Biochemist: How does a nanobody grip a surface where greasy helical side chains lie among charged groups, beside a strand whose backbone needs hydrogen-bond partners? That is the problem at this site on 3-isopropylmalate dehydratase from Mucilaginibacter.

The target sequence: MEIMDLYGKKIKIIDLQLAILQADDFRHYQLNGSDKAEYNRQQQAYWEDIYIKLMLLEQQQDNHETEKLD

The starting nanobody: QVQLQESGGGTVQPGGSLKLSCSAAPEYFKLLQLVGWFRQAPGQEREFVAGIRRIGDRTYYADSVKGRFTISRDNAMNAVYLQMNSVKAEDTAVYYCAASPIFTSPRDPEQYFYWGQGTQVTVSS

Structure prediction before any mutation:
């Protein structure tokens, strides 16, 4: 299974629950220093988008119905 | 930016050894779930060399380097190493460290999110 990032890069998800935990940890990372604000904002936006897409994919799996019509 | 810094490149004779290092800031390093080494020789595509998964320290190697190269992680030094033994002329390349904050396909360079600047390894004569 895969998601697409903000720039069209396909990211392969091997273990969805693990990827959620790892992205959640990483999305809070910030570089120290008053001159890093723009970098931190861009990285936060990128990894928050990844995290949201993983959570949406998890909701689809939590609504998993083996009898769902094709 | 995640500052991956490679070091340890240089010139080495065939059959010799060289150790490459890839480091990052401590708080960032602990969040890296996959670190890999790739290499690119002139006129060639970038190829996978080795990778290490944080969980369980599982390692991955290209067939061309199995038994000669060893990847390892040192959490105290916040670094990943590539020990290159029994080097050959075909090992001449720029070696890149790459990292992912989530575990993904270790052999696919497009699945890595952060890249170092590269360090030259030259196997001379």
């Amino acid at each position: 299974m895969e998601i697409m990032d903000l720039y069209g890069k396909k990211i392969k998800i091997i273990d969805l629950q693990l990827a959620i935990l790892q992205a959640d940890d990483f999305r809070h990372y910030q570089l120290n220093g008053s001159d890093k604000a723009e970098y931190n904002r861009q990285q936060q936006a990128y990894w928050e988008d990844i995290y949201i897409k993983l959570m949406l994919l998890e909701q689809q799996q939590d609504n998993h119905e083996t009898e769902k019509l094709d | 930016q995640v500052q991956l810094q490679e070091s340890g490149g240089g010139t080495v004779q065939p059959g010799g050894s060289l150790k490459l290092s890839c480091s990052a800031a401590p708080e960032y390093f602990k969040l890296l779930q996959l670190v890999g080494w790739f290499r690119q020789a002139p006129g060639q595509e970038r190829e996978f060399v080795a990778g290490i998964r944080r969980i369980g320290d599982r390692t991955y190697y290209a067939d061309s380097v199995k038994g000669r190269f060893t990847i390892s992680r040192d959490n105290a030094m916040n670094a990943v190493y590539l020990q290159m033994n029994s080097v050959k002329a075909e090992d001449t390349a720029v070696y890149y460290c790459a990292a992912s904050p989530i575990f993904t396909s270790p052999r696919d360079p497009e699945q890595y999110f952060y890249w170092g600047q590269g360090t030259q390894v030259t196997v001379s004569s």

Structural biologist: Every structure and binding effect we discuss is predicted by computation, not measured. Numbering runs sequentially along each chain, and mutations are always in the binder.

Biochemist: Start with F103->P and T104->V in CDR3. F103 rests on target I14 and has a backbone hydrogen bond with Q22; T104 bonds to target K12's backbone.

Structural biologist: The calculation favors this mutant, making it the current lead. P103 lies against target D15, L18 and A19 and pairs backbones with I14, while V104 only grazes the strand. Binder R53 gains a salt bridge to target D15, though some contacts elsewhere disappear. Proline's compact ring may suit this helical surface, but both mutations could contribute.

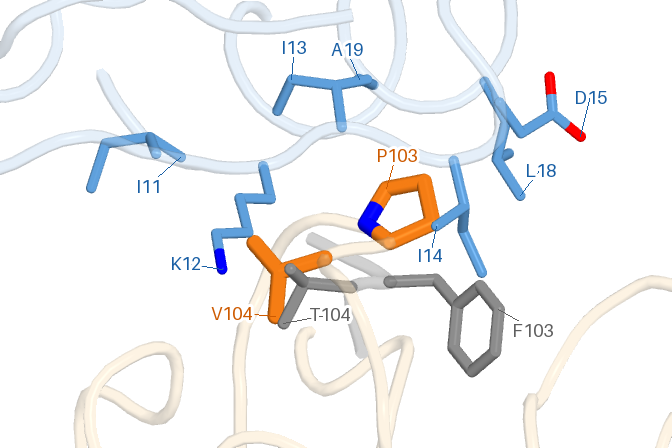
F103->P and T104->V near target K12, I14, L18 and A19, with old side chains gray, new ones orange and target residues blue. Here and below, any dashes link polar atoms that lie close in one sampled model; the description keeps to bonds found in a majority of the models.

Biochemist: What about P101->R with I102->R? P101 contacts target Q22, F26 and W47; I102 sits against A19, Q22, A23 and W47.

Structural biologist: Strongly disfavored, with no reliable placement of the nanobody. This largely nonpolar patch probably accommodates long, charged side chains poorly.

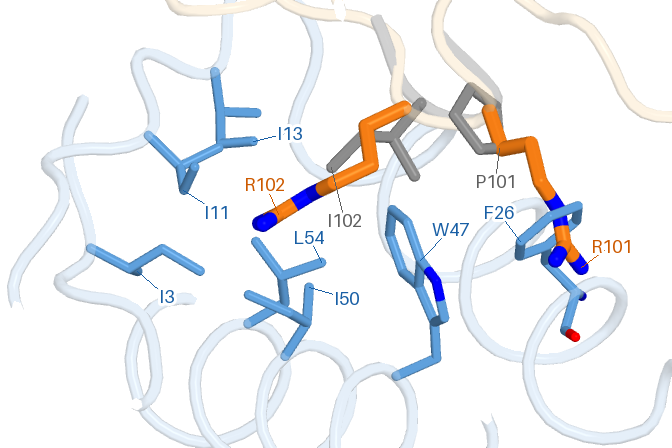
P101->R and I102->R laid onto the earlier design's pose, near target I11, F26 and W47.

Biochemist: And I102->W with P103->M, replacing the residues that flank target A19?

Structural biologist: The calculation heavily disfavors them and finds no convincing binding arrangement. Both replacements are hydrophobic, so I suspect their bulk, or the loss of proline's rigidity.

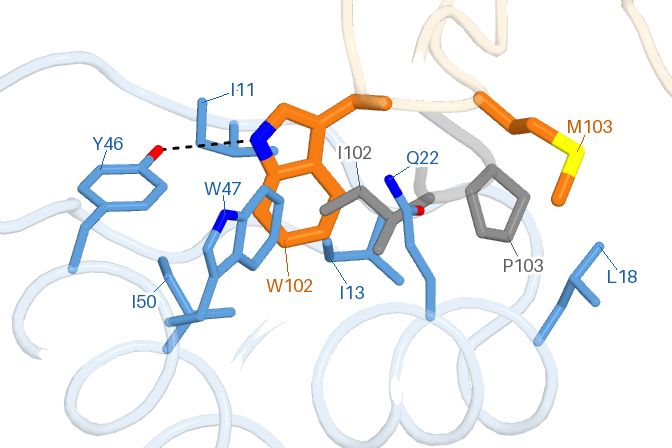
I102->W and P103->M near target L18, Q22 and W47.

Biochemist: Take L31->I with F113->L. Binder L31, in CDR1, touches target F26 and Y29 and has a backbone bond with Q22. F113, in CDR3, meets target Y46 and W47.

Structural biologist: This pair is sharply disfavored, and its placement is uncertain. Isoleucine branches closer to the backbone, and leucine lacks a broad aromatic face; either could spoil the fit.

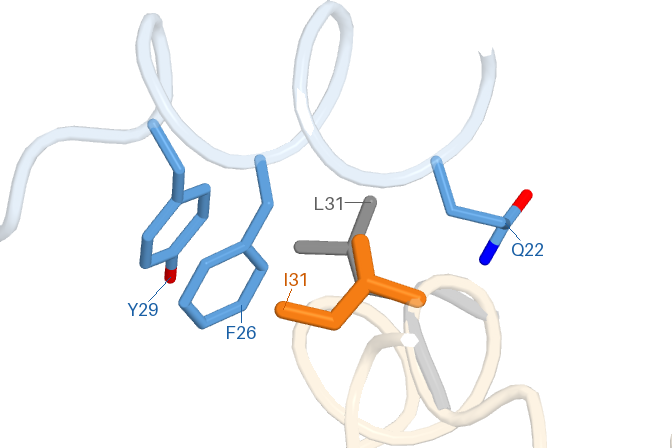
L31->I laid onto the earlier design's pose, beside target Q22, F26 and Y29.

Biochemist: Suppose L31->N comes with Y114->L in CDR3. Both original residues lean on target F26.

Structural biologist: That is disfavored. N31 keeps target Q22 and F26 but releases Y29, L114 finds no lasting partner, and binder I102 slips off target Q22 and A23. Thinner hydrophobic cover over the aromatic patch is a plausible cause.

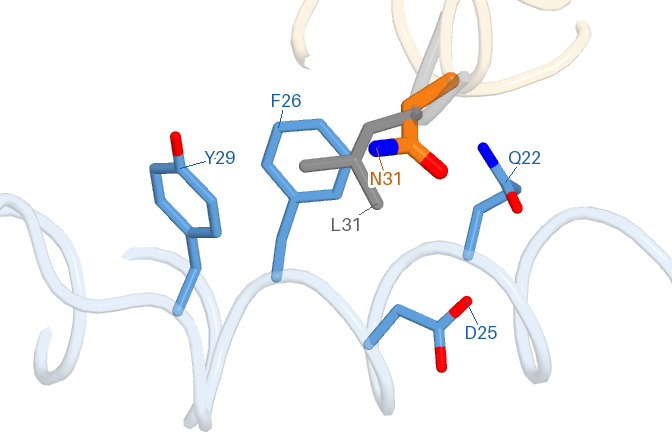
L31->N beside target Q22, D25, F26 and Y29.

Biochemist: How do S105->D and Q111->I fare in CDR3? S105 pairs backbones with target K12. Q111 touches target I11 and K12 and hydrogen-bonds to the backbone of K10 and K12.

Structural biologist: They are disfavored by a wide margin, without a trustworthy complex. Isoleucine cannot supply glutamine's side-chain hydrogen bonds, which may matter, though aspartate could also disturb the loop.

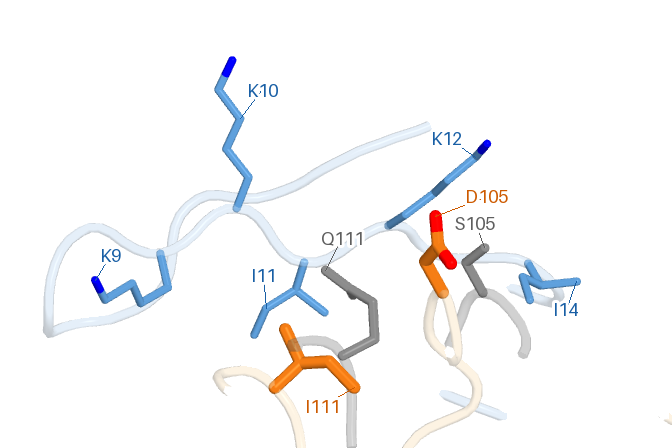
S105->D and Q111->I along target K10, I11 and K12.

Biochemist: Consider Q33->L in CDR1 with Y112->F in CDR3. Q33 lies against target L18 and Q22, while Y112 just brushes target K9.

Structural biologist: Favored by the calculation, this becomes the current lead. L33 keeps the same neighbors, and F112 makes a backbone bond with target K9. Binder Y28, K30 and Y114 pick up target F26, Y29 and Q43, respectively, although binder P103 and S105 lose their backbone pairing. Leucine may be a better nonpolar partner for target L18, but its effect isn't isolated.

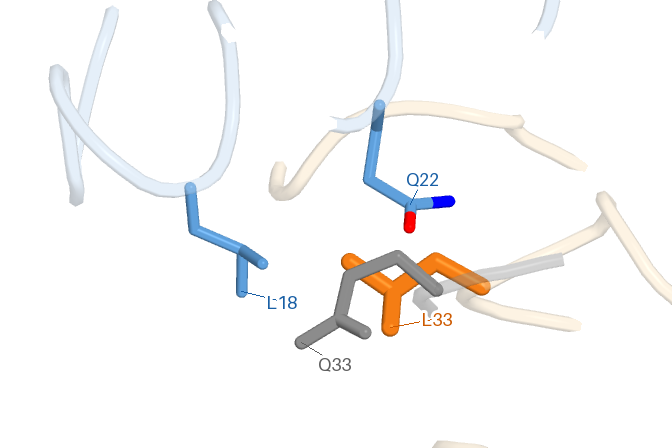
Q33->L beside target L18 and Q22.

Biochemist: What does Y28->F do alone? That CDR1 tyrosine touches the target's F26 and L31.

Structural biologist: It is favored and carried into the current lead. F28 settles against target F26 and Y29. In the binder's framework, Q1 reaches target L31 and K36, and Q3 bonds to target Y39; binder K30 and L33 lose some packing. Removing the hydroxyl probably lets the ring sit more comfortably among aromatics.

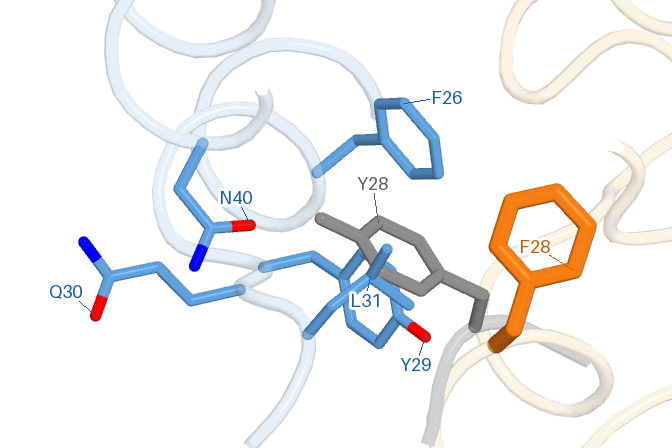
Y28->F near target F26, Y29 and L31.

Biochemist: Now R54->Q with P103->L. R54, in CDR2, hydrogen-bonds to target Q22, and P103 still covers target D15, L18 and A19.

Structural biologist: The calculation disfavors the combination. Q54 makes no stable contact, L103 shifts to target I14, and binder I102 loses target W47. Either the missing hydrogen bond or the altered packing could be responsible.

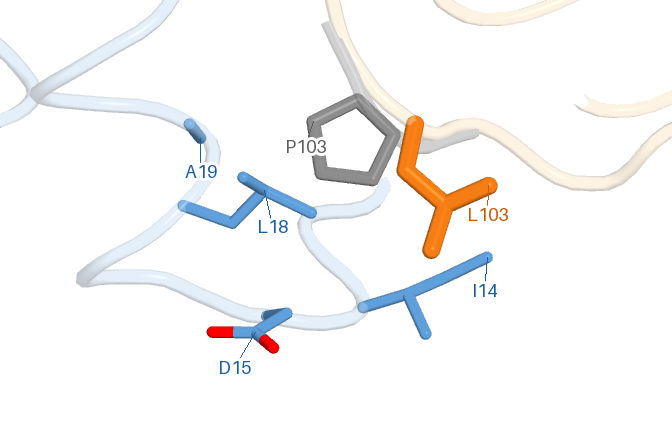
P103->L near target I14, D15, L18 and A19.

Biochemist: And I102->D with P103->F, where the existing pair spans the target from D15 to A23 and across to W47?

Structural biologist: Heavily disfavored, and no dependable structure emerges. Burying a carboxylate against alanine and tryptophan would probably be costly, and phenylalanine may add to the trouble.

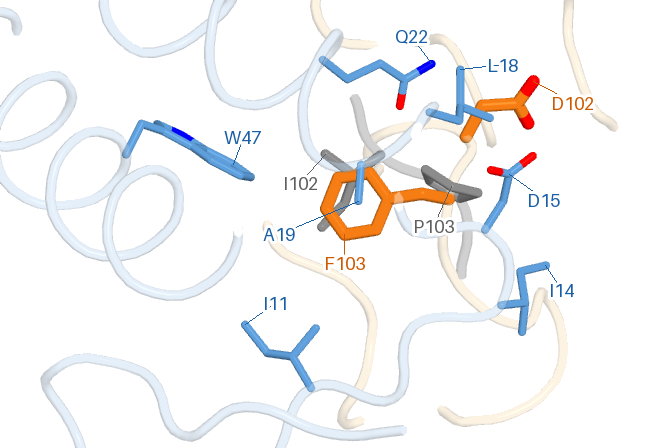
I102->D and P103->F near target L18, A19, Q22 and W47.

Biochemist: What of I102->M with V104->L? I102 contacts target A19, Q22, A23 and W47; V104 skims target I11, K12 and I14.

Structural biologist: The calculation strongly disfavors this mutant. M102 retains only target A19 and W47, while L104 engages I11 and I13. Binder R54 loses target Q22, and binder P103 loses target D15. Added strand packing apparently fails to offset a poorer fit along the helix.

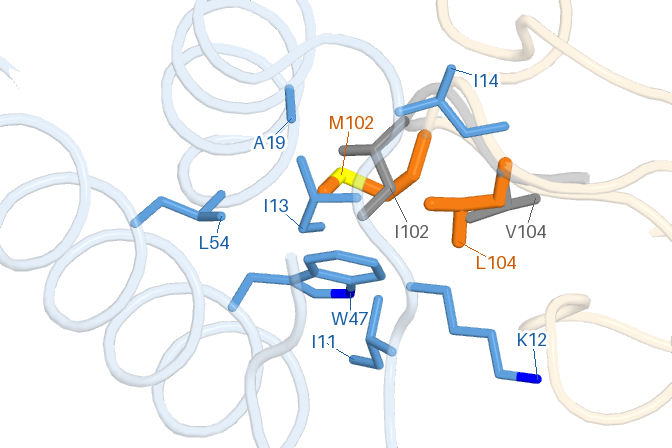
I102->M and V104->L near target I11, I13, A19 and W47.

Biochemist: Try R53->E in CDR2. In the current lead, that arginine only grazes target L18.

Structural biologist: It is neither favored nor disfavored, so arginine stays. E53 has no persistent partner, though binder L33 and P103 gain target Q22 and I14, respectively. Tolerance of charge reversal suggests this position contributes little.

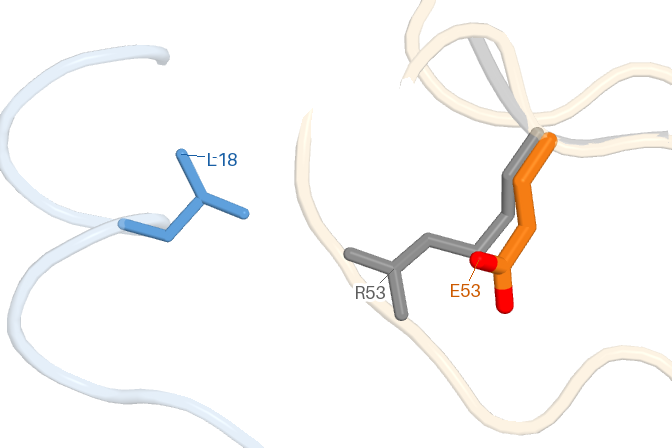
R53->E beside target L18.

Biochemist: How about F28->L with P103->F? F28 meets target F26 and Y29, and P103 meets target D15, L18 and A19.

Structural biologist: Together they are greatly disfavored. L28 keeps its aromatic neighbors, but F103 moves to target I14, and binder L31 loses its backbone bond with target Q22. The larger residue at 103 may unsettle the adjoining loop, though losing the ring at 28 could also count.

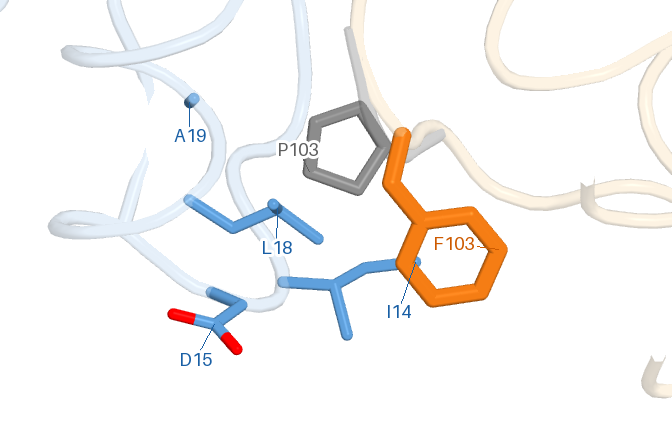
P103->F near target I14, D15, L18 and A19.

Biochemist: And P103->M by itself, at that same patch around target L18?

Structural biologist: It is disfavored by the calculation. M103 rests on target I14 instead, and binder L31 again loses its bond with target Q22. This isolates position 103: methionine leaves the helical patch just as leucine and phenylalanine do, suggesting that proline's shape matters.

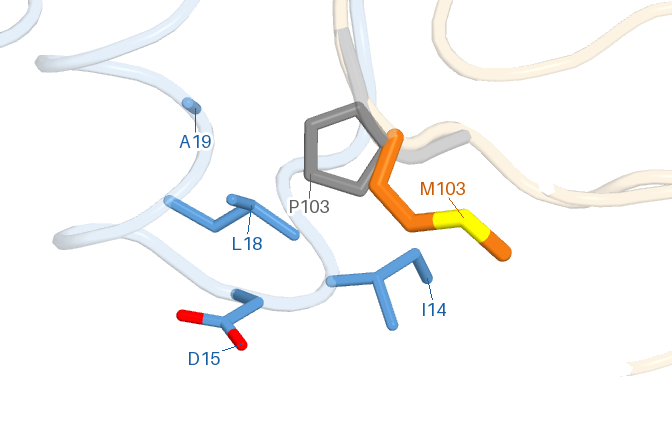
P103->M near target I14, D15, L18 and A19.

Biochemist: What happens with I102->Y and Q111->S? I102 nestles among target A19, A23 and W47, while Q111 bonds to the target backbone at K10 and K12.

Structural biologist: The calculation disfavors them severely, leaving the binding geometry unresolved. Tyrosine may be too large for that space, and serine too short to reach the strand.

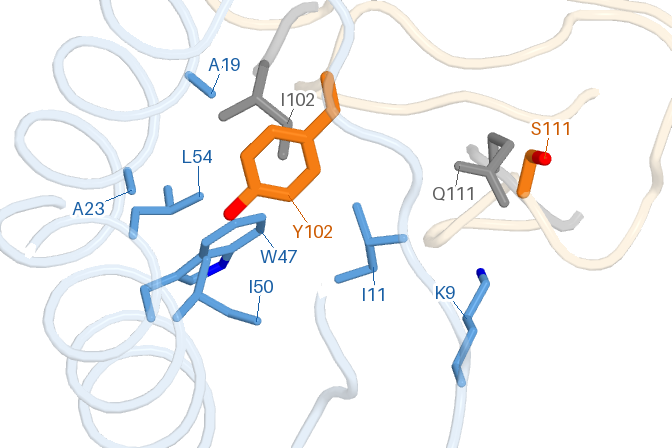
I102->Y and Q111->S near target I11, A19, A23 and W47.

Biochemist: And R53->V, replacing the arginine's glancing contact with target L18?

Structural biologist: The calculation has no real preference, and the current lead stands. V53 forms no consistent contact, again suggesting a peripheral position.

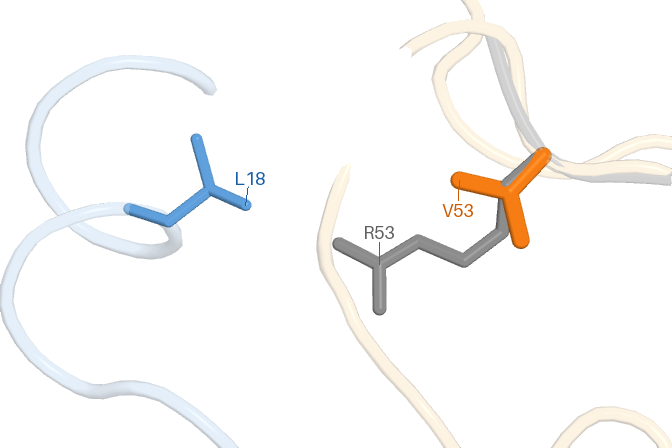
R53->V beside target L18.

Biochemist: Which design comes out best overall?

Structural biologist: The one carrying Y28->F, Q33->L, F103->P, T104->V and Y112->F. It is strongly favored over the start, with a confidently predicted interface.

Its sequence: QVQLQESGGGTVQPGGSLKLSCSAAPEFFKLLLLVGWFRQAPGQEREFVAGIRRIGDRTYYADSVKGRFTISRDNAMNAVYLQMNSVKAEDTAVYYCAASPIPVSPRDPEQFFYWGQGTQVTVSS

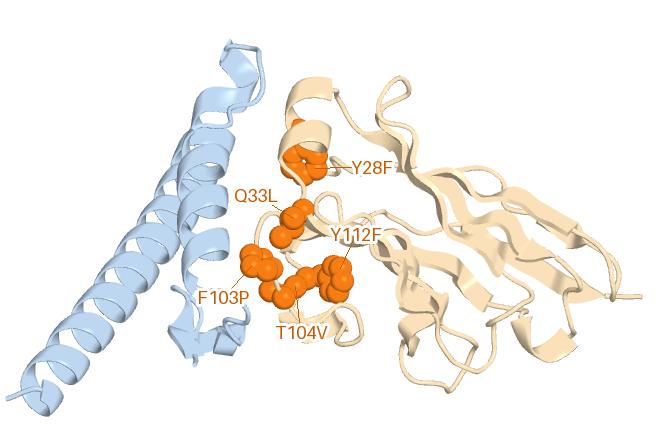
The whole final complex, with the target pale blue, the binder pale orange and side chains that differ from the start as orange spheres.

Biochemist: So what does this target want from a binder?

Structural biologist: The predictions favor a compact, nonpolar CDR3 stretch, P101, I102 and P103, fitted against target L18, A19, A23, F26 and W47. In CDR1 they favor phenylalanine at 28 and leucines at 31 and 33, covering target F26, Y29 and L18. The binder's aromatic F113 and Y114 meet the region around target W47, while its Q111 hydrogen-bonds to the strand and its R54 to target Q22.

They disfavor charged or longer side chains around 101 to 103, and mutants that strip the aromatic rings or the glutamine at 111. Position 53 appears tolerant. Single mutations support proline at 103 and phenylalanine over tyrosine at 28; the other preferences rest on paired mutations and are less certain.